Substitutions in a minibinder against endo-1,4-beta-xylanase A

The target, an Oscillospiraceae endo-1,4-beta-xylanase A, or possibly one domain of it: MSDREFAPGSTLTRAMVAQMLYSLEGKPAAGSADFADVAEGAWYADAISWAAGEGIVSGYGDTFGPNDPITREQLAAILYRYAQNEGYKTSQSGKGTEGYLDASSISSYAVKAMDWAVNAGLLSGKGNNTLAPTAGATRAEVAQIFMNFCKDIAK

The starting 69-residue minibinder: MEFRVLVDEIPSSDDQFFDVLASEENEEVFLGFWQIVREDGNVYFVFAGLSPEQAEELERLWEEIKASR

Predicted structure:
Amino acid sequence: MSDREFAPGSTLTRAMVAQMLYSLEGKPAAGSADFADVAEGAWYADAISWAAGEGIVSGYGDTFGPNDPITREQLAAILYRYAQNEGYKTSQSGKGTEGYLDASSISSYAVKAMDWAVNAGLLSGKGNNTLAPTAGATRAEVAQIFMNFCKDIAK
Amino acid sequence: MEFRVLVDEIPSSDDQFFDVLASEENEEVFLGFWQIVREDGNVYFVFAGLSPEQAEELERLWEEIKASR
């Protein structure tokens, strides 16, 4: 059953990204965050509670959207906040998104994270000089971004 | 069954490792849930929930990628 939830070219969910970071940290003690759409017994509940308690994820008010597709800008924001919490380099190195045709479509909360992610080589254009910030991130894209993050930043 | 790849061994310059594994021909290999874990100072990309057949195919693909480095 779980081995057929997502094809390699499909998007990952927000809960799956939280779980990947949770596993990377060694599944630390969960936080105390509460979301109406996150049941205590759900497989992702500890990861989401931990990530929210650390300020890595914010949710949408009283909901988290655990089964929503993760967008490319959301992924950048989550990694940016995680990197800040861990003391990895997130200092500004310029406006990495400048010059992309759809840079103005980046949500305001994600602008710094997207600039950082592009400058750090974590996130690249989709061809046609666009970043597609609100598009869902595929399984392959997320895996590649996490691999590069772990190799280049989270040392 | 799990298959683990040391992240430091994944080629980063061509971005082809996950494109190969994400192809429609390898869809069964990617049906499992992915994890990233840190163990003893190393970071691994983990393919969990694999059948023996899926693990063999993933290992075969990994060896091809390593041989092309």
């Amino acid at each position: 059953m779980s081995d057929r939830e997502f094809a390699p070219g499909s998007t990952l969910t927000r809960a799956m990204v939280a779980q990947m970071l949770y596993s990377l940290e060694g599944k630390p003690a969960a936080g105390s965050a509460d979301f109406a759409d996150v049941a205590e017994g759900a497989w992702y509940a500890d990861a989401i509670s931990w990530a929210a308690g650390e300020g890595i994820v914010s949710g949408y008010g009283d909901t988290f959207g655990p089964n929503d597709p993760i967008t490319r800008e959301q992924l950048a924001a989550i990694l940016y906040r995680y990197a800040q919490n861990e003391g990895y380099k997130t200092s500004q190195s310029g406006k990495g998104t400048e010059g992309y045709l759809d840079a103005s479509s980046i949500s305001s909360y994600a602008v710094k994270a997207m600039d950082w992610a592009v400058n750090a080589g974590l996130l690249s254009g989709k061809g046609n000089n666009t970043l597609a910030p609100t598009a869902g991130a595929t399984r392959a894209e997320v895996a590649q971004i996490f691999m590069n993050f772990c190799k280049d930043i989270a040392k | 069954m799990e298959f683990r790849v040391l992240v430091d061994e994944i080629p980063s310059s061509d971005d082809q490792f996950f494109d190969v594994l994400a192809s429609e021909e390898n869809e069964e290999v990617f049906l499992g849930f992915w994890q990233i874990v840190r163990e003893d100072g190393n970071v691994y990309f983990v393919f969990a929930g694999l059948s023996p057949e899926q693990a063999e195919e993933l290992e075969r693909l990994w060896e091809e990628i390593k041989a092309s480095r």

The site was mostly helical and largely hydrophobic. Binder Val7, Ile10 and Phe18 gathered around target Met147. From the binder's strands, Phe33 met target Met16, Gln19 and Trp43, Trp34 and Phe45 lay against target Ala143, and Ile36, Arg38 and Val43 reached target Leu24. All structures and binding outcomes here were computed, and none came from experiment.

The F30Y+W34L mutant was predicted to bind far less tightly than the start. Binder Phe30 had made no steady contact, whereas Trp34 had rested on target Arg139 and Ala143. The mutant could not be docked reliably, so the effects of the added hydroxyl and the lost indole remained unclear.

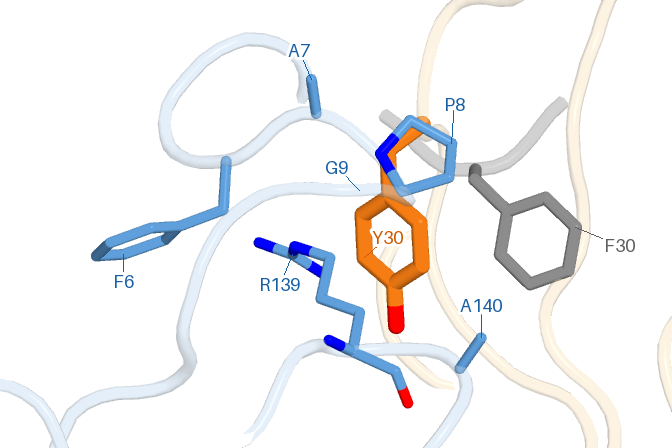
F30Y overlaid on the earlier pose near target Phe6 and Arg139, with the old side chain gray, the new one orange and target residues blue. Throughout, dashed lines are the polar contacts of just the one model drawn; the text goes by what most predictions agree on, which may be fewer bonds.

With A22L+E27R installed, the binder was expected to be about equivalent, and the start remained the working design. Binder position 22 went from grazing target Ala140 to grazing Ala143, and position 27 lost a faint contact with target Ala7. Both were probably too peripheral to matter much.

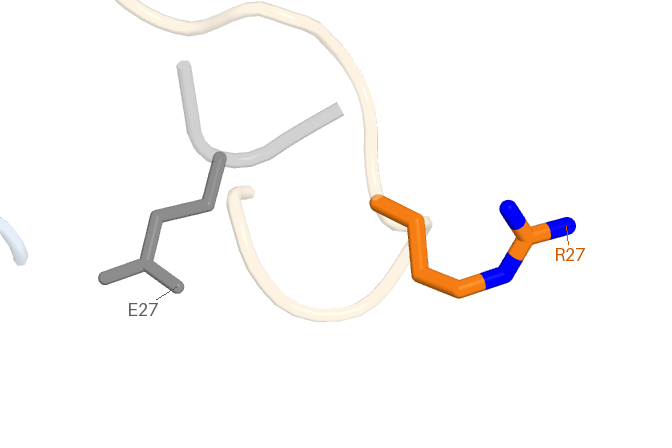
E27R, with the old binder overlaid on the new pose and no target residue close enough to draw.

P11K+F30M bound tighter in the model and became the working design. Neither new side chain explained this: binder Lys11 only brushed target Lys151, and Met30, like Phe30, had no steady partner. The pose shifted, however, giving binder Leu21 a backbone hydrogen bond to target Arg139 and bringing binder Phe33 against target Leu12 and Met20.

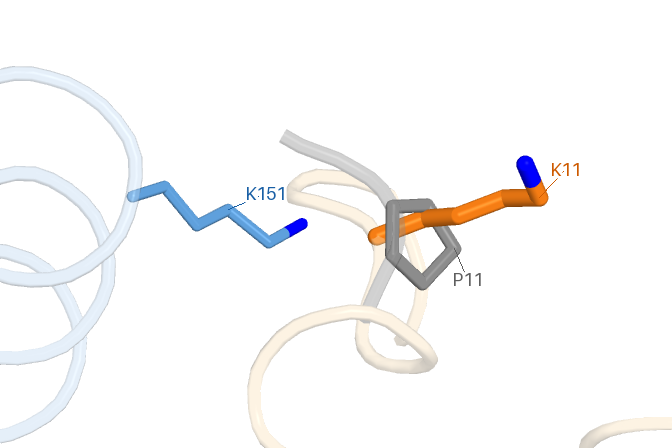
P11K beside target Lys151.

Predicted engagement was greatly reduced by E24Q+I36W+R38W, which left no trustworthy pose. Binder Glu24 had lain against target Ser10 and Arg139, Ile36 against target Met20 and Phe146, and Arg38 against target Leu24. Two tryptophans may have crowded the strand, though removing an acid near the target's arginine could also have hurt.

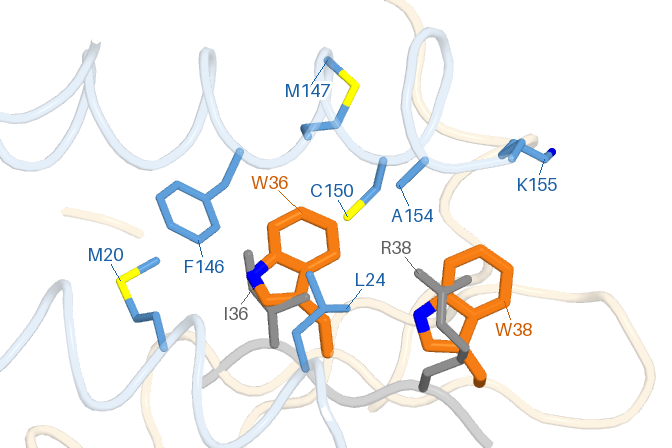
I36W+R38W near target Met20, Leu24 and Phe146.

L21F+R38K severely compromised the computed affinity, and again no placement was convincing. Lysine kept the charge of binder Arg38 but perhaps not its fit on target Leu24. Binder Leu21 had bonded to target Arg139 through its backbone, which a bulkier ring might have displaced.

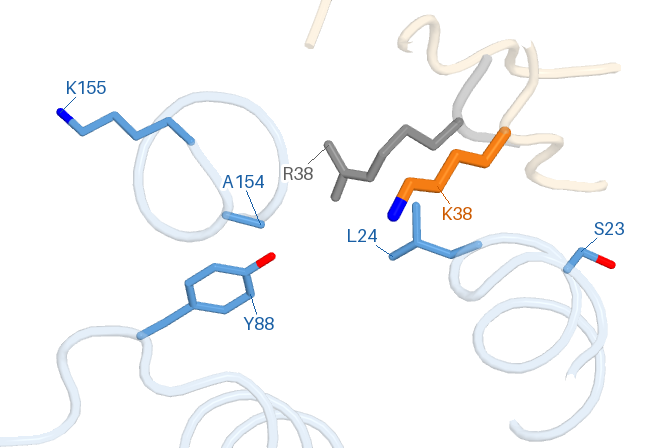
R38K near target Leu24 and Ala154.

When the binder carried F33Y+F45L, its predicted affinity fell sharply. Binder Phe33 had nestled among target Leu12, Met16, Gln19 and Met20, but tyrosine held none of these contacts, perhaps because its hydroxyl suited that mostly nonpolar patch poorly. Binder Leu45 only skimmed target Met147, where phenylalanine had covered both it and Ala143.

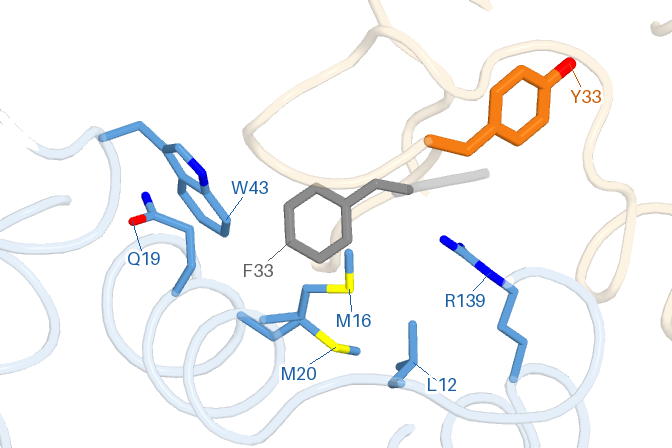
F33Y near target Leu12, Met16, Gln19 and Met20.

The F18H+I36V mutant was modelled as binding less tightly than the working design. Binder His18 traded packing on target Ala143, Gln144 and Met147 for a hydrogen bond to Gln144. The shorter binder Val36 kept its backbone bond to target Leu24 and its contact with Phe146, but lost Met20. The new bond apparently could not repay the lost packing.

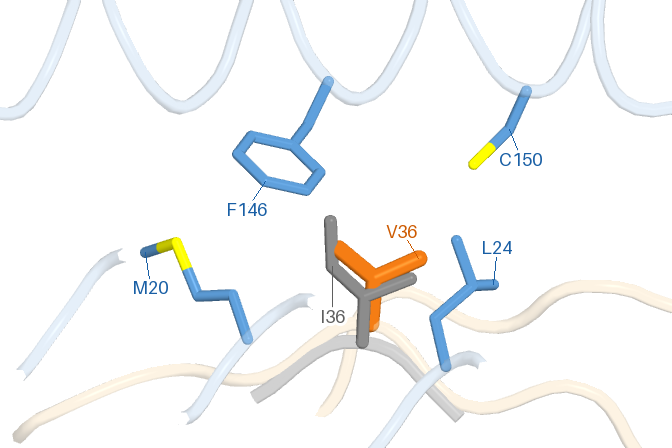
I36V near target Met20, Leu24 and Phe146.

F18L+E27D also gave an inferior predicted binder. Binder Leu18 retained target Met147 but lost Ala143 and Gln144, suggesting that hydrophobicity without the ring's breadth was insufficient. Binder Asp27 no longer sat near the like charge of target Glu5, but any benefit was outweighed, and binder Leu21 lost its bond to target Arg139.

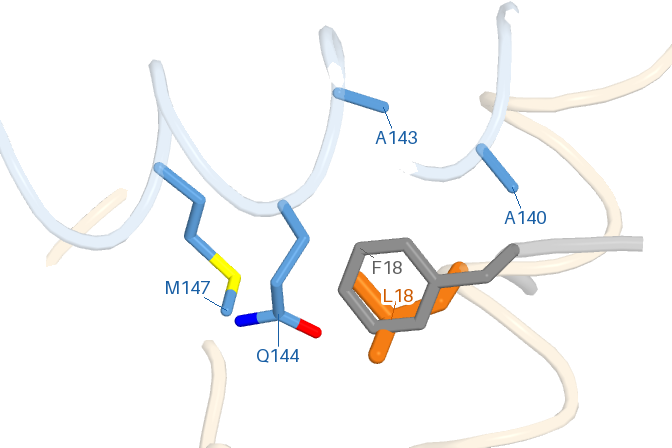
F18L near target Ala143, Gln144 and Met147.

V7T+K11L bound far more weakly by prediction and had no dependable pose. Binder Val7 had leaned on target Met147 and Lys151, while Lys11 had scarcely touched the latter. Threonine swaps one of valine's methyls for a hydroxyl, plausibly a poor exchange against methionine.

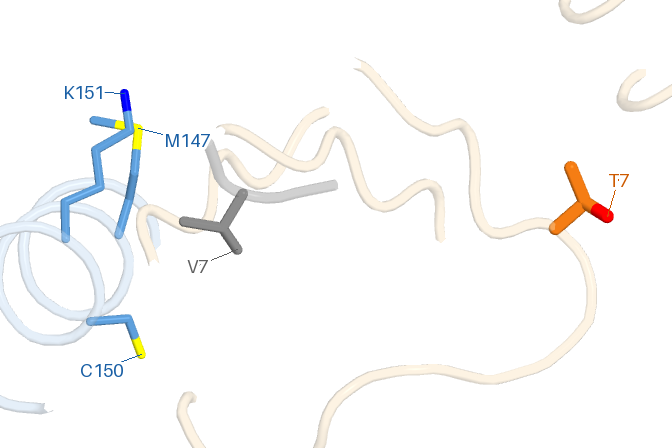
V7T overlaid on the earlier pose near target Met147 and Lys151.

Modelled engagement dropped steeply with D8F+S12V+R38L, and the pose became uncertain. Binder Asp8 and Ser12 had only skirted the target around Lys151 and Met147, whereas binder Arg38 had packed on target Leu24. Every mutant replacing this arginine had now lost its pose, though always with other substitutions present.

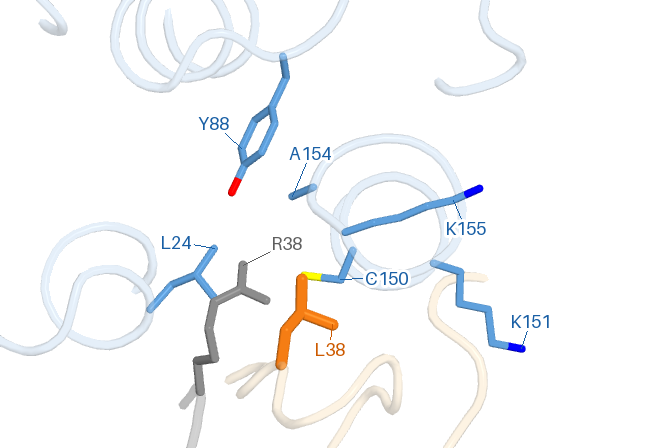
R38L overlaid on the earlier pose near target Leu24 and Ala154.

I10T+L21R+F45K badly compromised the expected affinity, with no credible complex. Binder Ile10 and Phe45 had both covered target Met147, and binder Leu21 had bonded to target Arg139. Making the first two polar and putting a positive charge near that arginine were all plausible liabilities.

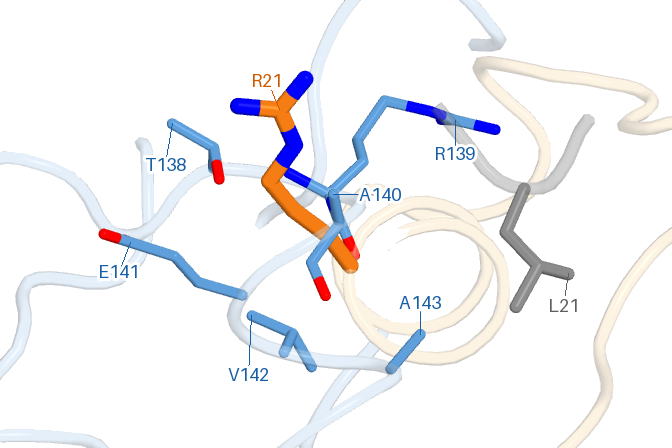
L21R overlaid on the earlier pose near target Arg139 and Ala140.

With F18S+G32T, computed affinity fell a long way. Binder Ser18 merely grazed target Ala140 and Gln144, presumably too small to replace the ring. Binder Thr32 lost glycine's backbone bond to target Arg139, perhaps because a branched residue restricted the loop.

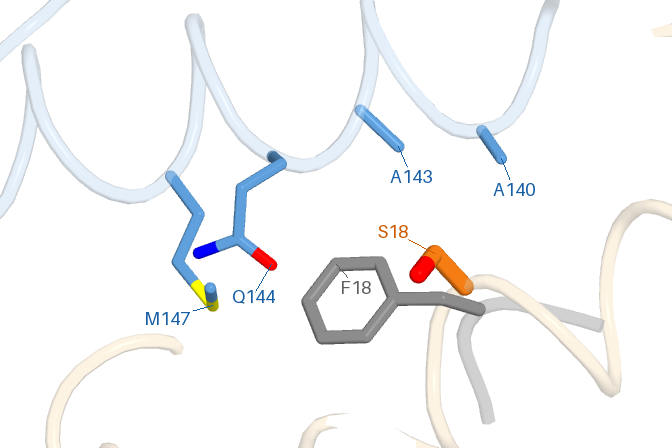
F18S near target Ala140, Ala143, Gln144 and Met147.

The F18W+L21Y+E27R mutant was predicted to bind less tightly. Local contacts did not explain it: binder Trp18 kept phenylalanine's partners, Tyr21 kept the backbone bond to target Arg139, and Arg27 reached target Gly9. Farther off, binder Phe33 lost target Leu12 and Met20, so the larger rings may have nudged the binder aside.

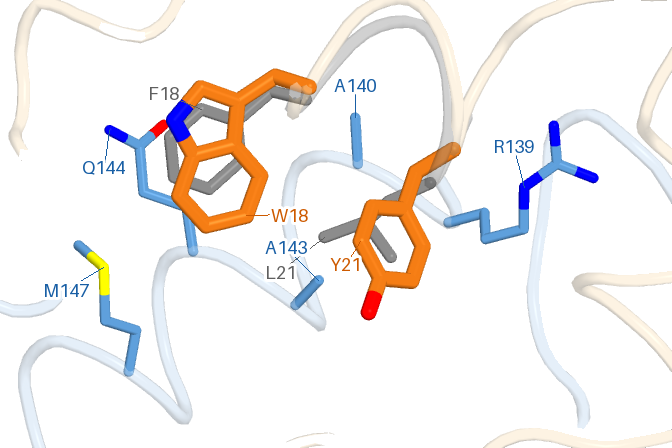
F18W+L21Y near target Arg139, Ala143, Gln144 and Met147.

K11P+Q16P+Q35D produced a superior binder in the model and was carried forward. Binder Asp35 preserved glutamine's hydrogen bond to target Ser23 but not its packing, the restored Pro11 still only brushed target Lys151, and position 16 remained without a steady partner. Binder Ser13 gained a backbone bond to target Gln144. The prolines may have stiffened that stretch, but no single substitution could be credited.

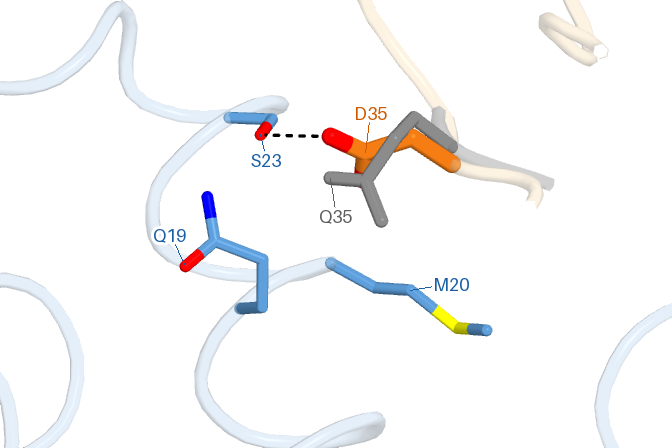
Q35D near target Gln19, Met20 and Ser23.

M30F+W34L was computed to bind tighter again and became the working design. Binder Phe30 now packed on target Arg139, which methionine had only grazed, and aromatic rings suit arginine's flat guanidinium. Binder Leu34 kept target Met20 and Arg139 but gave up Ala143, while binder Phe45 gained target Met147. Leu34 had fared very differently in the first mutant, so its effect seemed to depend on context.

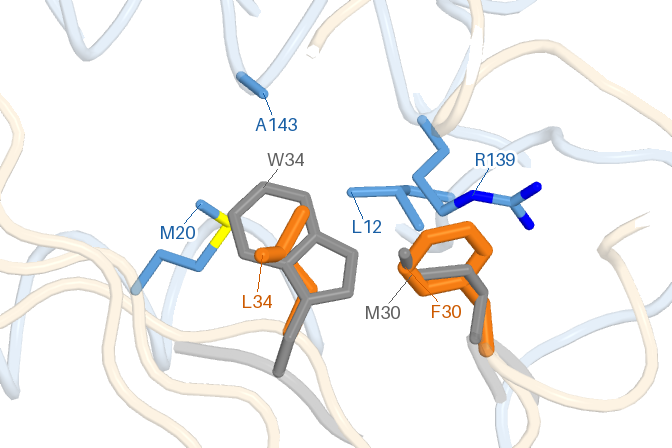
M30F+W34L near target Met20, Arg139 and Ala143.

Predicted engagement was comparable with D8E+V37T, which was not kept. Both conservative substitutions lay at the rim, binder position 8 still just touching target Lys151, and position 37 target Ser23 and Leu24. The backbone bond to target Arg139 passed from binder Leu21 to Phe30, and binder Ser13 bonded to target Asn148, without evident net gain.

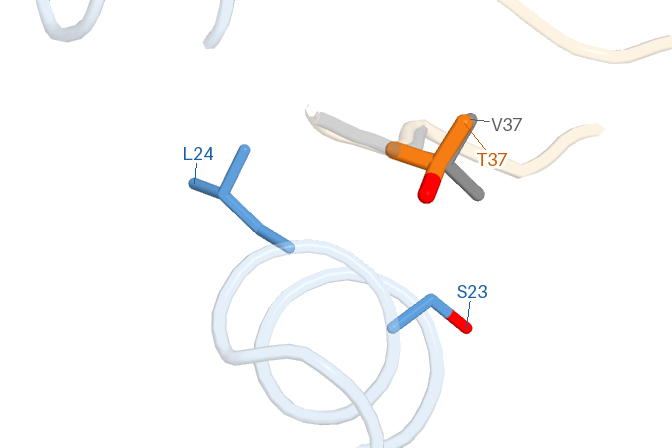
V37T beside target Ser23 and Leu24.

S12E+F18Y+F45L heavily compromised the modelled affinity. Binder Tyr18 bonded to target Asn148 but left Ala143, Glu12 only glanced off target Lys151, and Leu45 kept phenylalanine's contacts this time. Binder Leu21 and Phe30 both lost their hold on target Arg139, suggesting that the new hydrogen bond came with a less favorable seating.

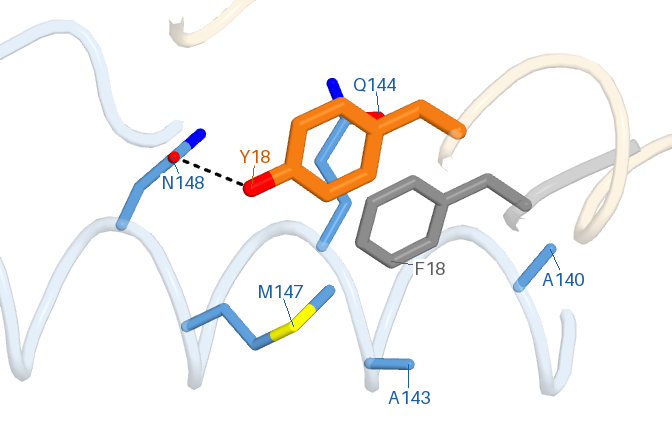
F18Y near target Ala143, Met147 and Asn148.

The best design overall differed from the start only by Q16P+W34L+Q35D, since positions 11 and 30 had reverted. It had a confidently modelled interface and was predicted to bind far better than the start.

Its sequence: MEFRVLVDEIPSSDDPFFDVLASEENEEVFLGFLDIVREDGNVYFVFAGLSPEQAEELERLWEEIKASR

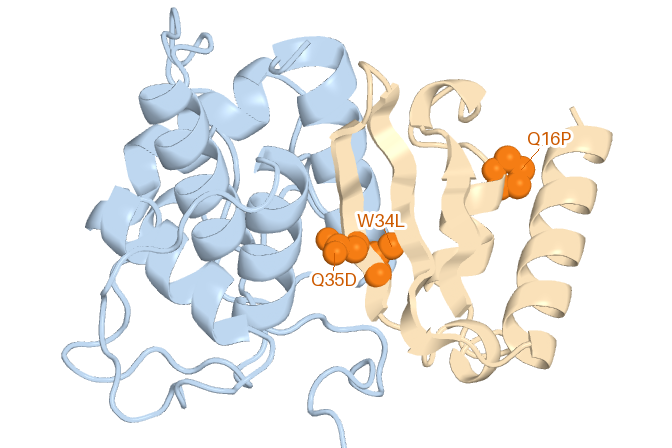
The final complex, with the target pale blue, the binder pale orange and side chains differing from the start as orange spheres.

For this target, the predictions favored hydrophobic cover on two patches. Binder Val7, Ile10, Phe18 and Phe45 surrounded target Met147, with both rings reaching Ala143. Every mutant replacing Phe18 fared worse, whether the newcomer was smaller, larger or polar. On the other patch, binder Ile36 covered target Met20, Leu24 and Phe146, beside Phe33 on target Gln19 and Trp43.

Around these, the models favored binder Phe30 and Leu34 together against target Arg139, a hydrogen-bonding side chain such as Asp35 facing target Ser23, and Arg38, which ended up bonded to the backbone of target Ala154. Backbone bonds from binder Ile10, Ser13, Leu21 and Ile36 completed the fit. The predictions disfavored hydroxyls or charges at the hydrophobic anchors, extra bulk at binder positions 21, 36 and 38, and trading packing for a lone hydrogen bond. Since substitutions always came in groups, these preferences remain inferences.